Mutations in an antibody Fv designed against a Psychrobacter DUF3168 protein

Target, a DUF3168 domain-containing protein from Psychrobacter (possibly one domain of it): MKAGDRLYPLLGPLVDGRIYPMIATESADQTRPYIIWQIISSIPEVTDDGVTGHEWVRVQIDIYHDDYDECTDLAHKVIGSISDNIHPSEYENSQQSYETESKLFRQSLDVEFWQTTPFT

Starting Fv: VH: EVQLQQSGAELVRPGALVKLSCKASGFTITNYPIHWVKQRPEQGLELIGWIDPRNDDTIYDPKFQDKASITADTSSNTAYLQLSSLTSEDTAVYYCARSSIGYLKYWGQGTTLTVSS VL: DIKMTQSPSSMSASLGESVTITCKASRDIYKHLSWYQQKPWKSPKTLIYYSDYLADGVPSRFSGSGSGQDYSLTISSLESDDTATYYCLQSFDKPGTFGSGTKLELK

The two are predicted to dock like this:
Amino acid sequence: MKAGDRLYPLLGPLVDGRIYPMIATESADQTRPYIIWQIISSIPEVTDDGVTGHEWVRVQIDIYHDDYDECTDLAHKVIGSISDNIHPSEYENSQQSYETESKLFRQSLDVEFWQTTPFT
Amino acid sequence: EVQLQQSGAELVRPGALVKLSCKASGFTITNYPIHWVKQRPEQGLELIGWIDPRNDDTIYDPKFQDKASITADTSSNTAYLQLSSLTSEDTAVYYCARSSIGYLKYWGQGTTLTVSS
Amino acid sequence: DIKMTQSPSSMSASLGESVTITCKASRDIYKHLSWYQQKPWKSPKTLIYYSDYLADGVPSRFSGSGSGQDYSLTISSLESDDTATYYCLQSFDKPGTFGSGTKLELK
Repeated sequence: MKAGDRLYPLLGPLVDGRIYPMIATESADQTRPYIIWQIISSIPEVTDDGVTGHEWVRVQIDIYHDDYDECTDLAHKVIGSISDNIHPSEYENSQQSYETESKLFRQSLDVEFWQTTPFT
Repeated sequence: EVQLQQSGAELVRPGALVKLSCKASGFTITNYPIHWVKQRPEQGLELIGWIDPRNDDTIYDPKFQDKASITADTSSNTAYLQLSSLTSEDTAVYYCARSSIGYLKYWGQGTTLTVSS
Repeated sequence: DIKMTQSPSSMSASLGESVTITCKASRDIYKHLSWYQQKPWKSPKTLIYYSDYLADGVPSRFSGSGSGQDYSLTISSLESDDTATYYCLQSFDKPGTFGSGTKLELK
């Protein structure tokens, strides 16, 4: 399964389906809260027959909310949902910031897990 | 149990103003946008718009920008749709709805509005 | 605004047949598309969300597919209870857009 398809069923319920790849952010429904994800690196699995279509991806997940405590609580739910349902997965980092122009709290999470692109 | 209870049928004259209600139970509307949908007789569904009661932001389809006003009263857990300058084109069933997991899962029973001279 | 083009507008089919209904968005909606069934005098009921996820309590003979701009609903092994009007909804941008509907009648 591609990363977005793995994340939507787990994180979609937390944000009423407002989870998007970063490339889609400007055109999407940004009703708060919402989640943006992007792949920031990938390591393909390679065998003697070439690439398998499996990749170990590092995904940045950005959680946006207009309330500090709710943003923090949502971030904990996101971490929990991924760690409980994606195996293997790694949780690497968490950073908080506030975007003064849009008045949004942002929690950035780095997670790693396998994605698979279907063979054509 | 999530429920949306809409106000009763309305028969009104052209040029009048009407305010339809949608009372929520099983959840607090401050946490969820409330959508309004129009369906004319033997026609399809049209999304009028919705309100985010957390910050009172409203979004309207351009077709309804000058026709509809969506409001919410968090103390009564009720959303409202106000329609002005009524014409026969406004004769329809009006639904309220709340989303879950990115789709309109919870629907009210609908309110029939008839605009007749 | 994202325009949704739904086809066909109506169709007739026999019990046990399979039918497919399509919706095309005017731009990529990143699988943020849902399908609804509406029977006469009733509120719509959700069948499919996120292009291909079956909503709770919906029979597996309903299936969705698609990505990008092109989406479809397939109903296999039609039953008499499937007589209804079907709508797609894009929820990618605000406020969202319904397709024009497909009326399905059983012969």

Binder residues carry the prefix H: (heavy chain) or L: (light chain), and target residues have none. Numbering is sequential along each chain and follows no antibody scheme. All structures and binding effects reported here were predicted by computer, and none was measured.

The site combined a helical stretch bearing Asp5, Tyr8 and Pro9, the loop residue Asp16, a strand from Ile19 to Pro21, and a second helical stretch leading into a loop at Asp29. In the starting model, CDR-H3 hydrogen-bonded to Asp16 and Tyr8, while CDR-L2 lay against Tyr8 and Pro9. CDR-L1 formed a salt bridge from L:Lys31 to Asp5 and covered the strand, and CDR-L3 extended from Tyr20 to Asp29. At each step, a script mutated the template, meaning the best design up to that point, and the variant was compared with it.

Step 1. H:N55R and H:I101T together raised predicted affinity. In CDR-H2, H:Asn55 had only grazed Asp66, whereas the longer, positively charged arginine formed a salt bridge with it. In CDR-H3, H:Thr101 kept the isoleucine's backbone hydrogen bonds to Tyr8 and Asp16 and its contact with Pro13, and also nestled against Tyr8 and Gly12. Elsewhere, L:Tyr50 gained a hydrogen bond to Asp5. Either mutation could have helped, and both were carried into the new template.

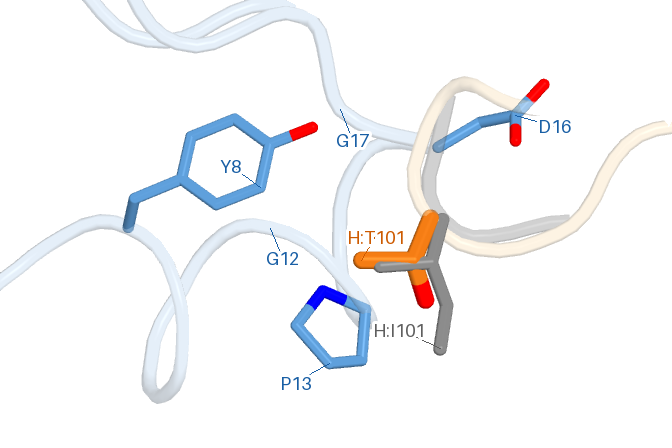
H:I101T near Tyr8, Gly12, Pro13 and Asp16, with the old side chain in gray, the new one in orange and target residues in blue. Here and below, any dashes link polar atoms that lie close in one sampled model; the discussion ignores those that don't recur across predictions.

Step 2. With L:R27T and L:F92L, predicted affinity was much lower. L:Arg27 in CDR-L1 had made no consistent target contact. L:Phe92 in CDR-L3 had rested against Tyr20, Ala24, Ser27 and Ala28 while its backbone hydrogen-bonded to that of Asp29. The variant could not be placed reliably on the target. Loss of the ring was the likelier cause, although this step could not separate the mutations.

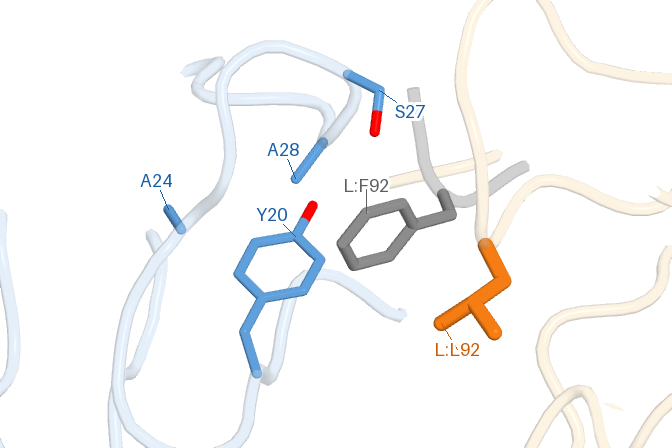
L:F92L beside Tyr20, Ala24, Ser27 and Ala28.

Step 3. L:H32W lowered predicted affinity sharply. L:His32 in CDR-L1 had hydrogen-bonded to the backbone of Gly17 and Ile19 and leaned on Tyr20. No dependable binding mode emerged with tryptophan. Its larger ring system probably could not fit against the strand while offering the same hydrogen-bond geometry.

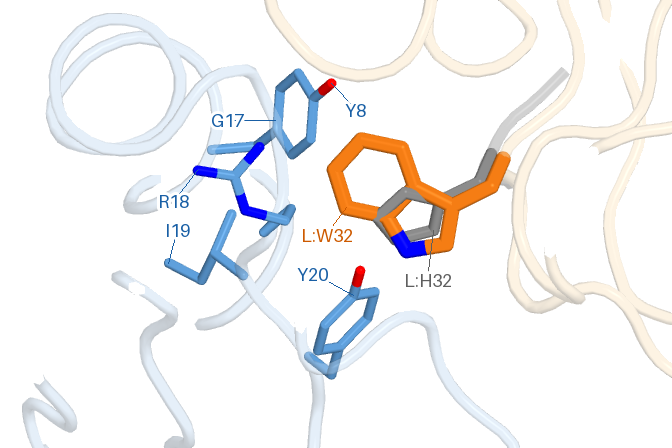
L:H32W laid onto the template's pose, with Tyr8, Gly17, Ile19 and Tyr20.

Step 4. L:F92L alone gave a much lower predicted affinity. The complex was again uncertain, so this mutation was sufficient to account for the loss in step 2, and the effect of L:R27T remained unknown. Leucine is hydrophobic but shorter and branched, and it probably could not span the surface from Tyr20 to Ala28 as the flat phenyl ring had.

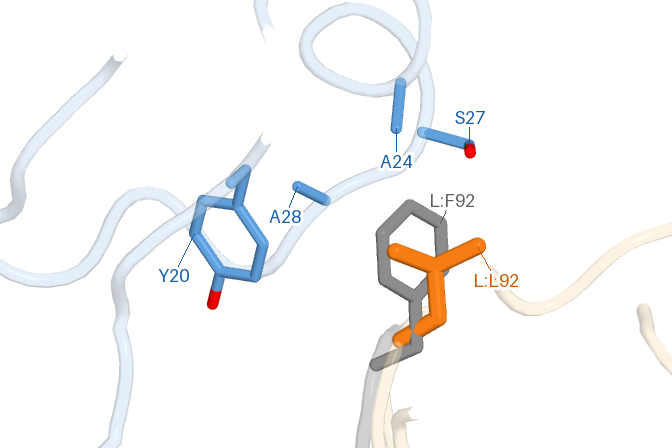
L:F92L with Tyr20, Ala24, Ser27 and Ala28 of the target.

Step 5. After L:Y50Q, predicted affinity was far lower. L:Tyr50 in CDR-L2 had both hydrogen-bonded to Asp5 and lain against Tyr8. Glutamine kept the Tyr8 contact but not the hydrogen bond, the Fv shifted on the target, and H:Thr101 lost touch with Gly12. A rigid ring with a polar tip apparently braced this helix better than a flexible amide did.

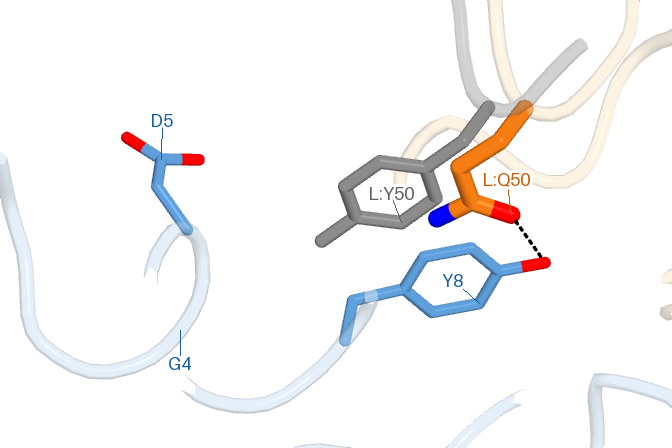
L:Y50Q near Gly4, Asp5 and Tyr8.

Step 6. L:H32L produced a large drop in predicted affinity, and the model no longer settled on a trustworthy complex. Leucine is close to histidine in size, but its side chain cannot hydrogen-bond to the backbone of Gly17 or Ile19. This suggested that excess bulk was not the only way to disrupt the position.

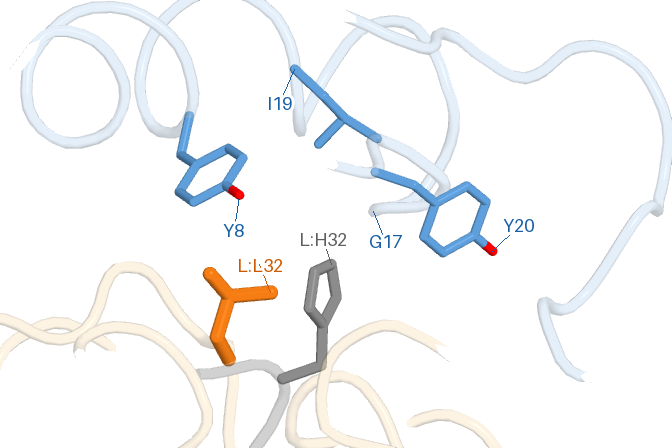
L:H32L among Tyr8, Gly17, Ile19 and Tyr20.

Step 7. For L:H32M, predicted affinity was also much lower, with the Fv's placement left in doubt. Methionine can bend to fill a space, but it has no side-chain donor for backbone carbonyls. Adaptable nonpolar contact thus seemed a poor substitute for the histidine's polar ring.

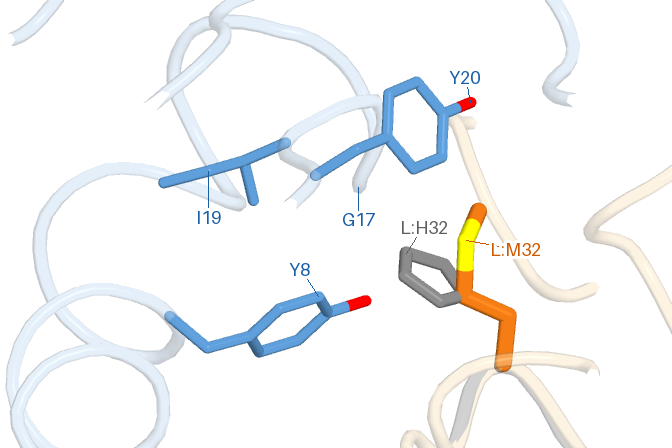
L:H32M superimposed on the template's pose, near Tyr8, Gly17, Ile19 and Tyr20.

Step 8. L:D93S gave a higher predicted affinity. L:Asp93 in CDR-L3 had only brushed Ser27 and Asp29, whereas serine hydrogen-bonded to the Ser27 backbone. The hydroxyl can donate a hydrogen bond where a carboxylate cannot, and removing a negative charge near Asp29 may also have eased repulsion. This variant became the template.

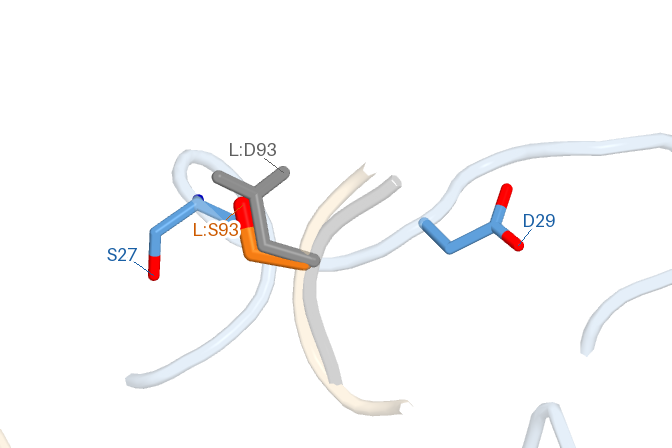
L:D93S next to Ser27 and Asp29.

Step 9. Predicted affinity with H:T101R was far below that of the template. H:Thr101 had sat against Gly12 and Pro13, with its backbone bonded to Tyr8 and Asp16. The arginine variant yielded no credible arrangement. Although Asp16 offered an opposite charge nearby, the long side chain may have been hard to accommodate where CDR-H3 approached the target so closely.

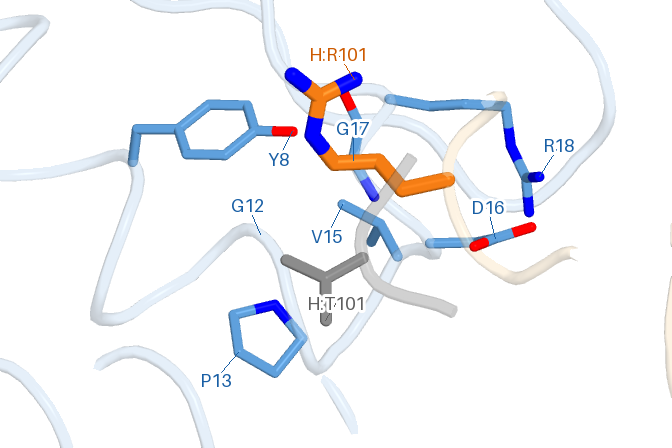
H:T101R overlaid on the template's pose, with Tyr8, Gly12, Pro13 and Asp16.

Step 10. The charge reversal L:K94E left predicted affinity much lower. L:Lys94 in CDR-L3 had lain along Asp29 and formed a salt bridge with it. With glutamate, the binding mode could not be resolved, plausibly because an attractive pair had been replaced by like charges.

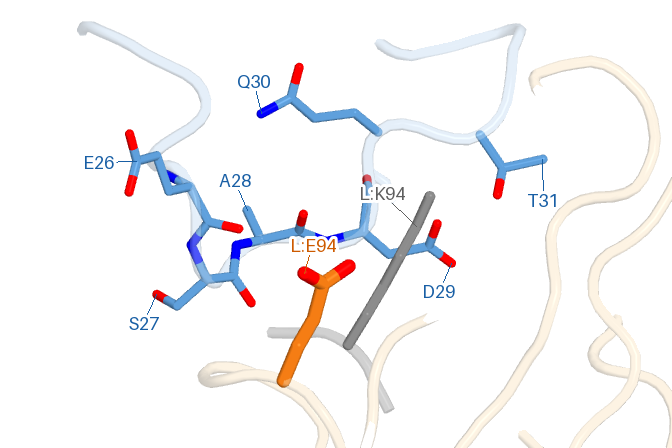
L:K94E beside the target segment from Glu26 to Thr31, including Asp29.

Step 11. L:Y53L raised predicted affinity. L:Tyr53 in CDR-L2 had hydrogen-bonded to the Asp5 backbone and rested on Pro9, while leucine only skimmed Tyr8 and Pro9, so the local contacts did not explain the gain. Elsewhere, H:Arg55 acquired a hydrogen bond to the Arg32 backbone, and its charge no longer lay close to that of Arg32. The smaller side chain may have let the Fv settle differently. L:Leu53 was kept in the template.

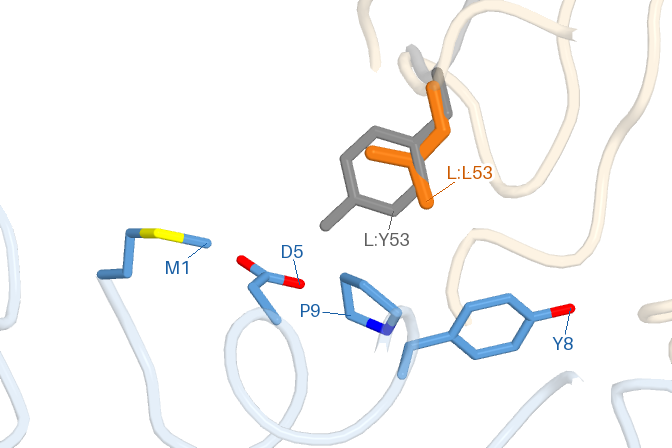
L:Y53L near Met1, Asp5, Tyr8 and Pro9.

Step 12. With L:L53R, predicted affinity fell steeply, and the complex was too uncertain to interpret. The leucine's faint contacts with Tyr8 and Pro9 offered little explanation. Both tyrosine and leucine had been accommodated, so a long, charged side chain may have been unsuitable here, despite the nearby Asp5.

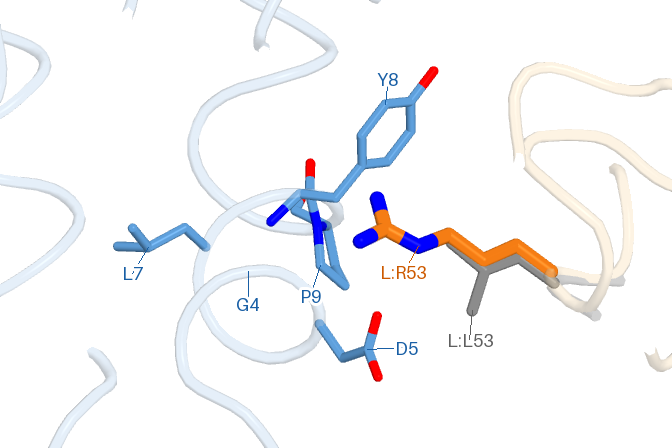
L:L53R laid onto the template's pose, with Asp5, Tyr8 and Pro9.

Step 13. L:Y30F left predicted affinity essentially unchanged. L:Tyr30 in CDR-L1 had covered Pro21 and Ala24, and phenylalanine did the same while also reaching Ile23. The hydroxyl appeared dispensable on this nonpolar patch. The added contact brought no clear benefit, and the template retained tyrosine.

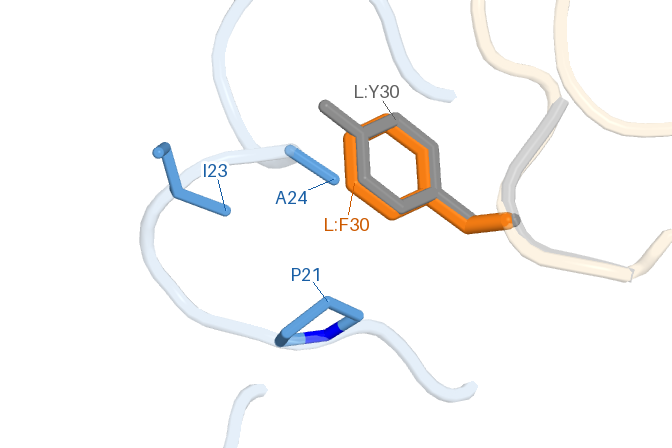
L:Y30F against Pro21, Ile23 and Ala24.

Step 14. L:H32K resulted in a far lower predicted affinity. In the current template, L:His32 touched Tyr8 and Tyr20 and hydrogen-bonded to the Ile19 backbone. Lysine can donate hydrogen bonds, but it is flexible and charged, and it gave no reliable complex. Taken with tryptophan, leucine and methionine, this suggested that the position needed compactness, a ring and polarity together.

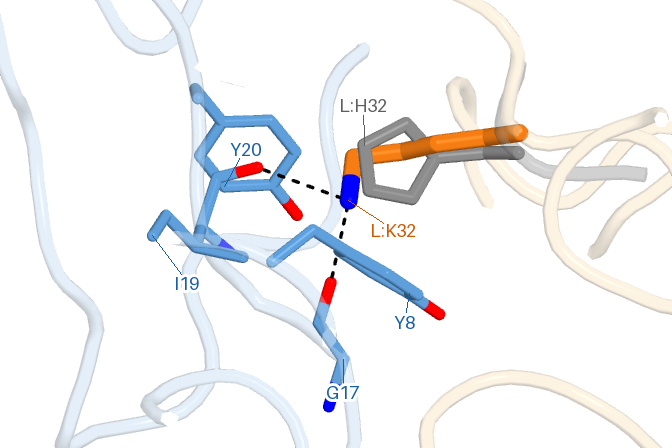
L:H32K among Tyr8, Gly17, Ile19 and Tyr20.

Step 15. After H:T101S, predicted affinity was about the same. Serine preserved the backbone hydrogen bonds to Tyr8 and Asp16 and the Pro13 contact, but no longer met Gly12, while L:Leu53 settled against Tyr8. The threonine methyl group therefore seemed to add little. H:Thr101 remained in the template.

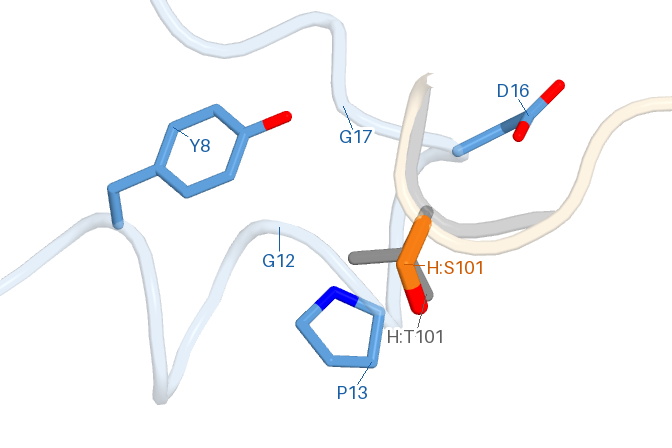
H:T101S near Tyr8, Gly12, Pro13 and Asp16.

Step 16. H:T101L combined with L:S93D gave a much lower predicted affinity. H:Leu101 kept the backbone hydrogen bonds and the Pro13 contact but lost Gly12, and the backbones of neighboring H:Ser100 and H:Gly102 each lost hydrogen bonding to Asp16. L:Asp93 touched Ser27 without bonding to its backbone, and L:Phe92 lost contact with Ala28. The charge of H:Arg55 also came close to Arg32 again. Leucine may have displaced CDR-H3, but the return to aspartate undid step 8, so the loss could not be assigned to either mutation alone.

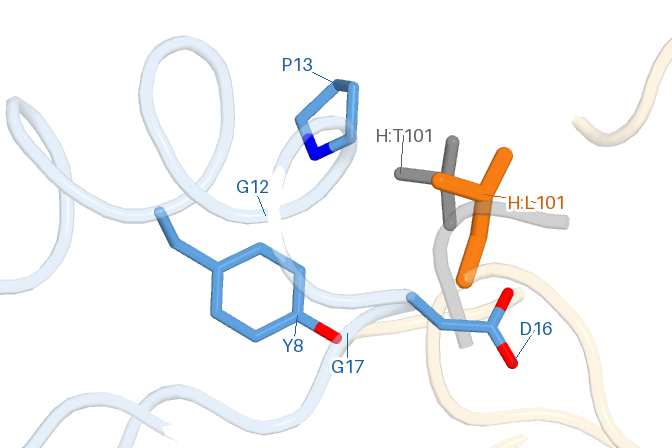
H:T101L near Tyr8, Gly12, Pro13 and Asp16.

The best design overall was that of step 11, carrying H:N55R, H:I101T, L:Y53L and L:D93S. Its predicted affinity was far higher than that of the starting Fv, and its interface was modelled with confidence.

Final Fv: VH: EVQLQQSGAELVRPGALVKLSCKASGFTITNYPIHWVKQRPEQGLELIGWIDPRRDDTIYDPKFQDKASITADTSSNTAYLQLSSLTSEDTAVYYCARSSTGYLKYWGQGTTLTVSS VL: DIKMTQSPSSMSASLGESVTITCKASRDIYKHLSWYQQKPWKSPKTLIYYSDLLADGVPSRFSGSGSGQDYSLTISSLESDDTATYYCLQSFSKPGTFGSGTKLELK

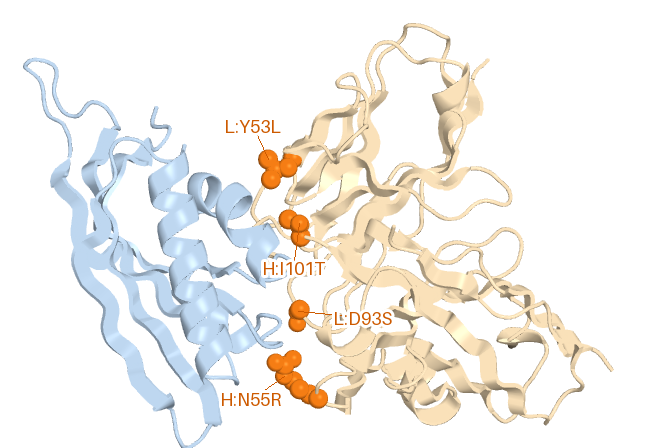
The final complex, with the target in pale blue, the binder in pale orange and side chains that differ from the start as orange spheres.

Against this target, the predictions favored a light-chain core of rings: L:His32 bonded to the Ile19 backbone and touching Tyr8 and Tyr20, L:Phe92 spanning Tyr20 to Ala28, and L:Tyr50 engaging Asp5 and Tyr8. Every replacement tried at these positions was strongly disfavored. Position L:30 accepted either tyrosine or phenylalanine over Pro21 and Ala24. CDR-H3 held Asp16 largely through its backbone, and the small hydroxyl side chains of threonine and serine served about equally at H:101.

Around this core, the models favored positive charges facing the target's acidic residues. L:Lys94 paired with Asp29, and H:Arg55 with Asp66, although the latter mutation was never tested alone. The salt bridges from L:Lys31 to Asp5 and from H:Arg54 to Glu70 fitted the same pattern but were not probed. Serine was preferred to aspartate at L:93, and leucine to tyrosine at L:53. The predictions argued against acidic side chains near Asp29, and against arginine at H:101 or L:53, where a nearby target aspartate was not enough to make a positive charge useful.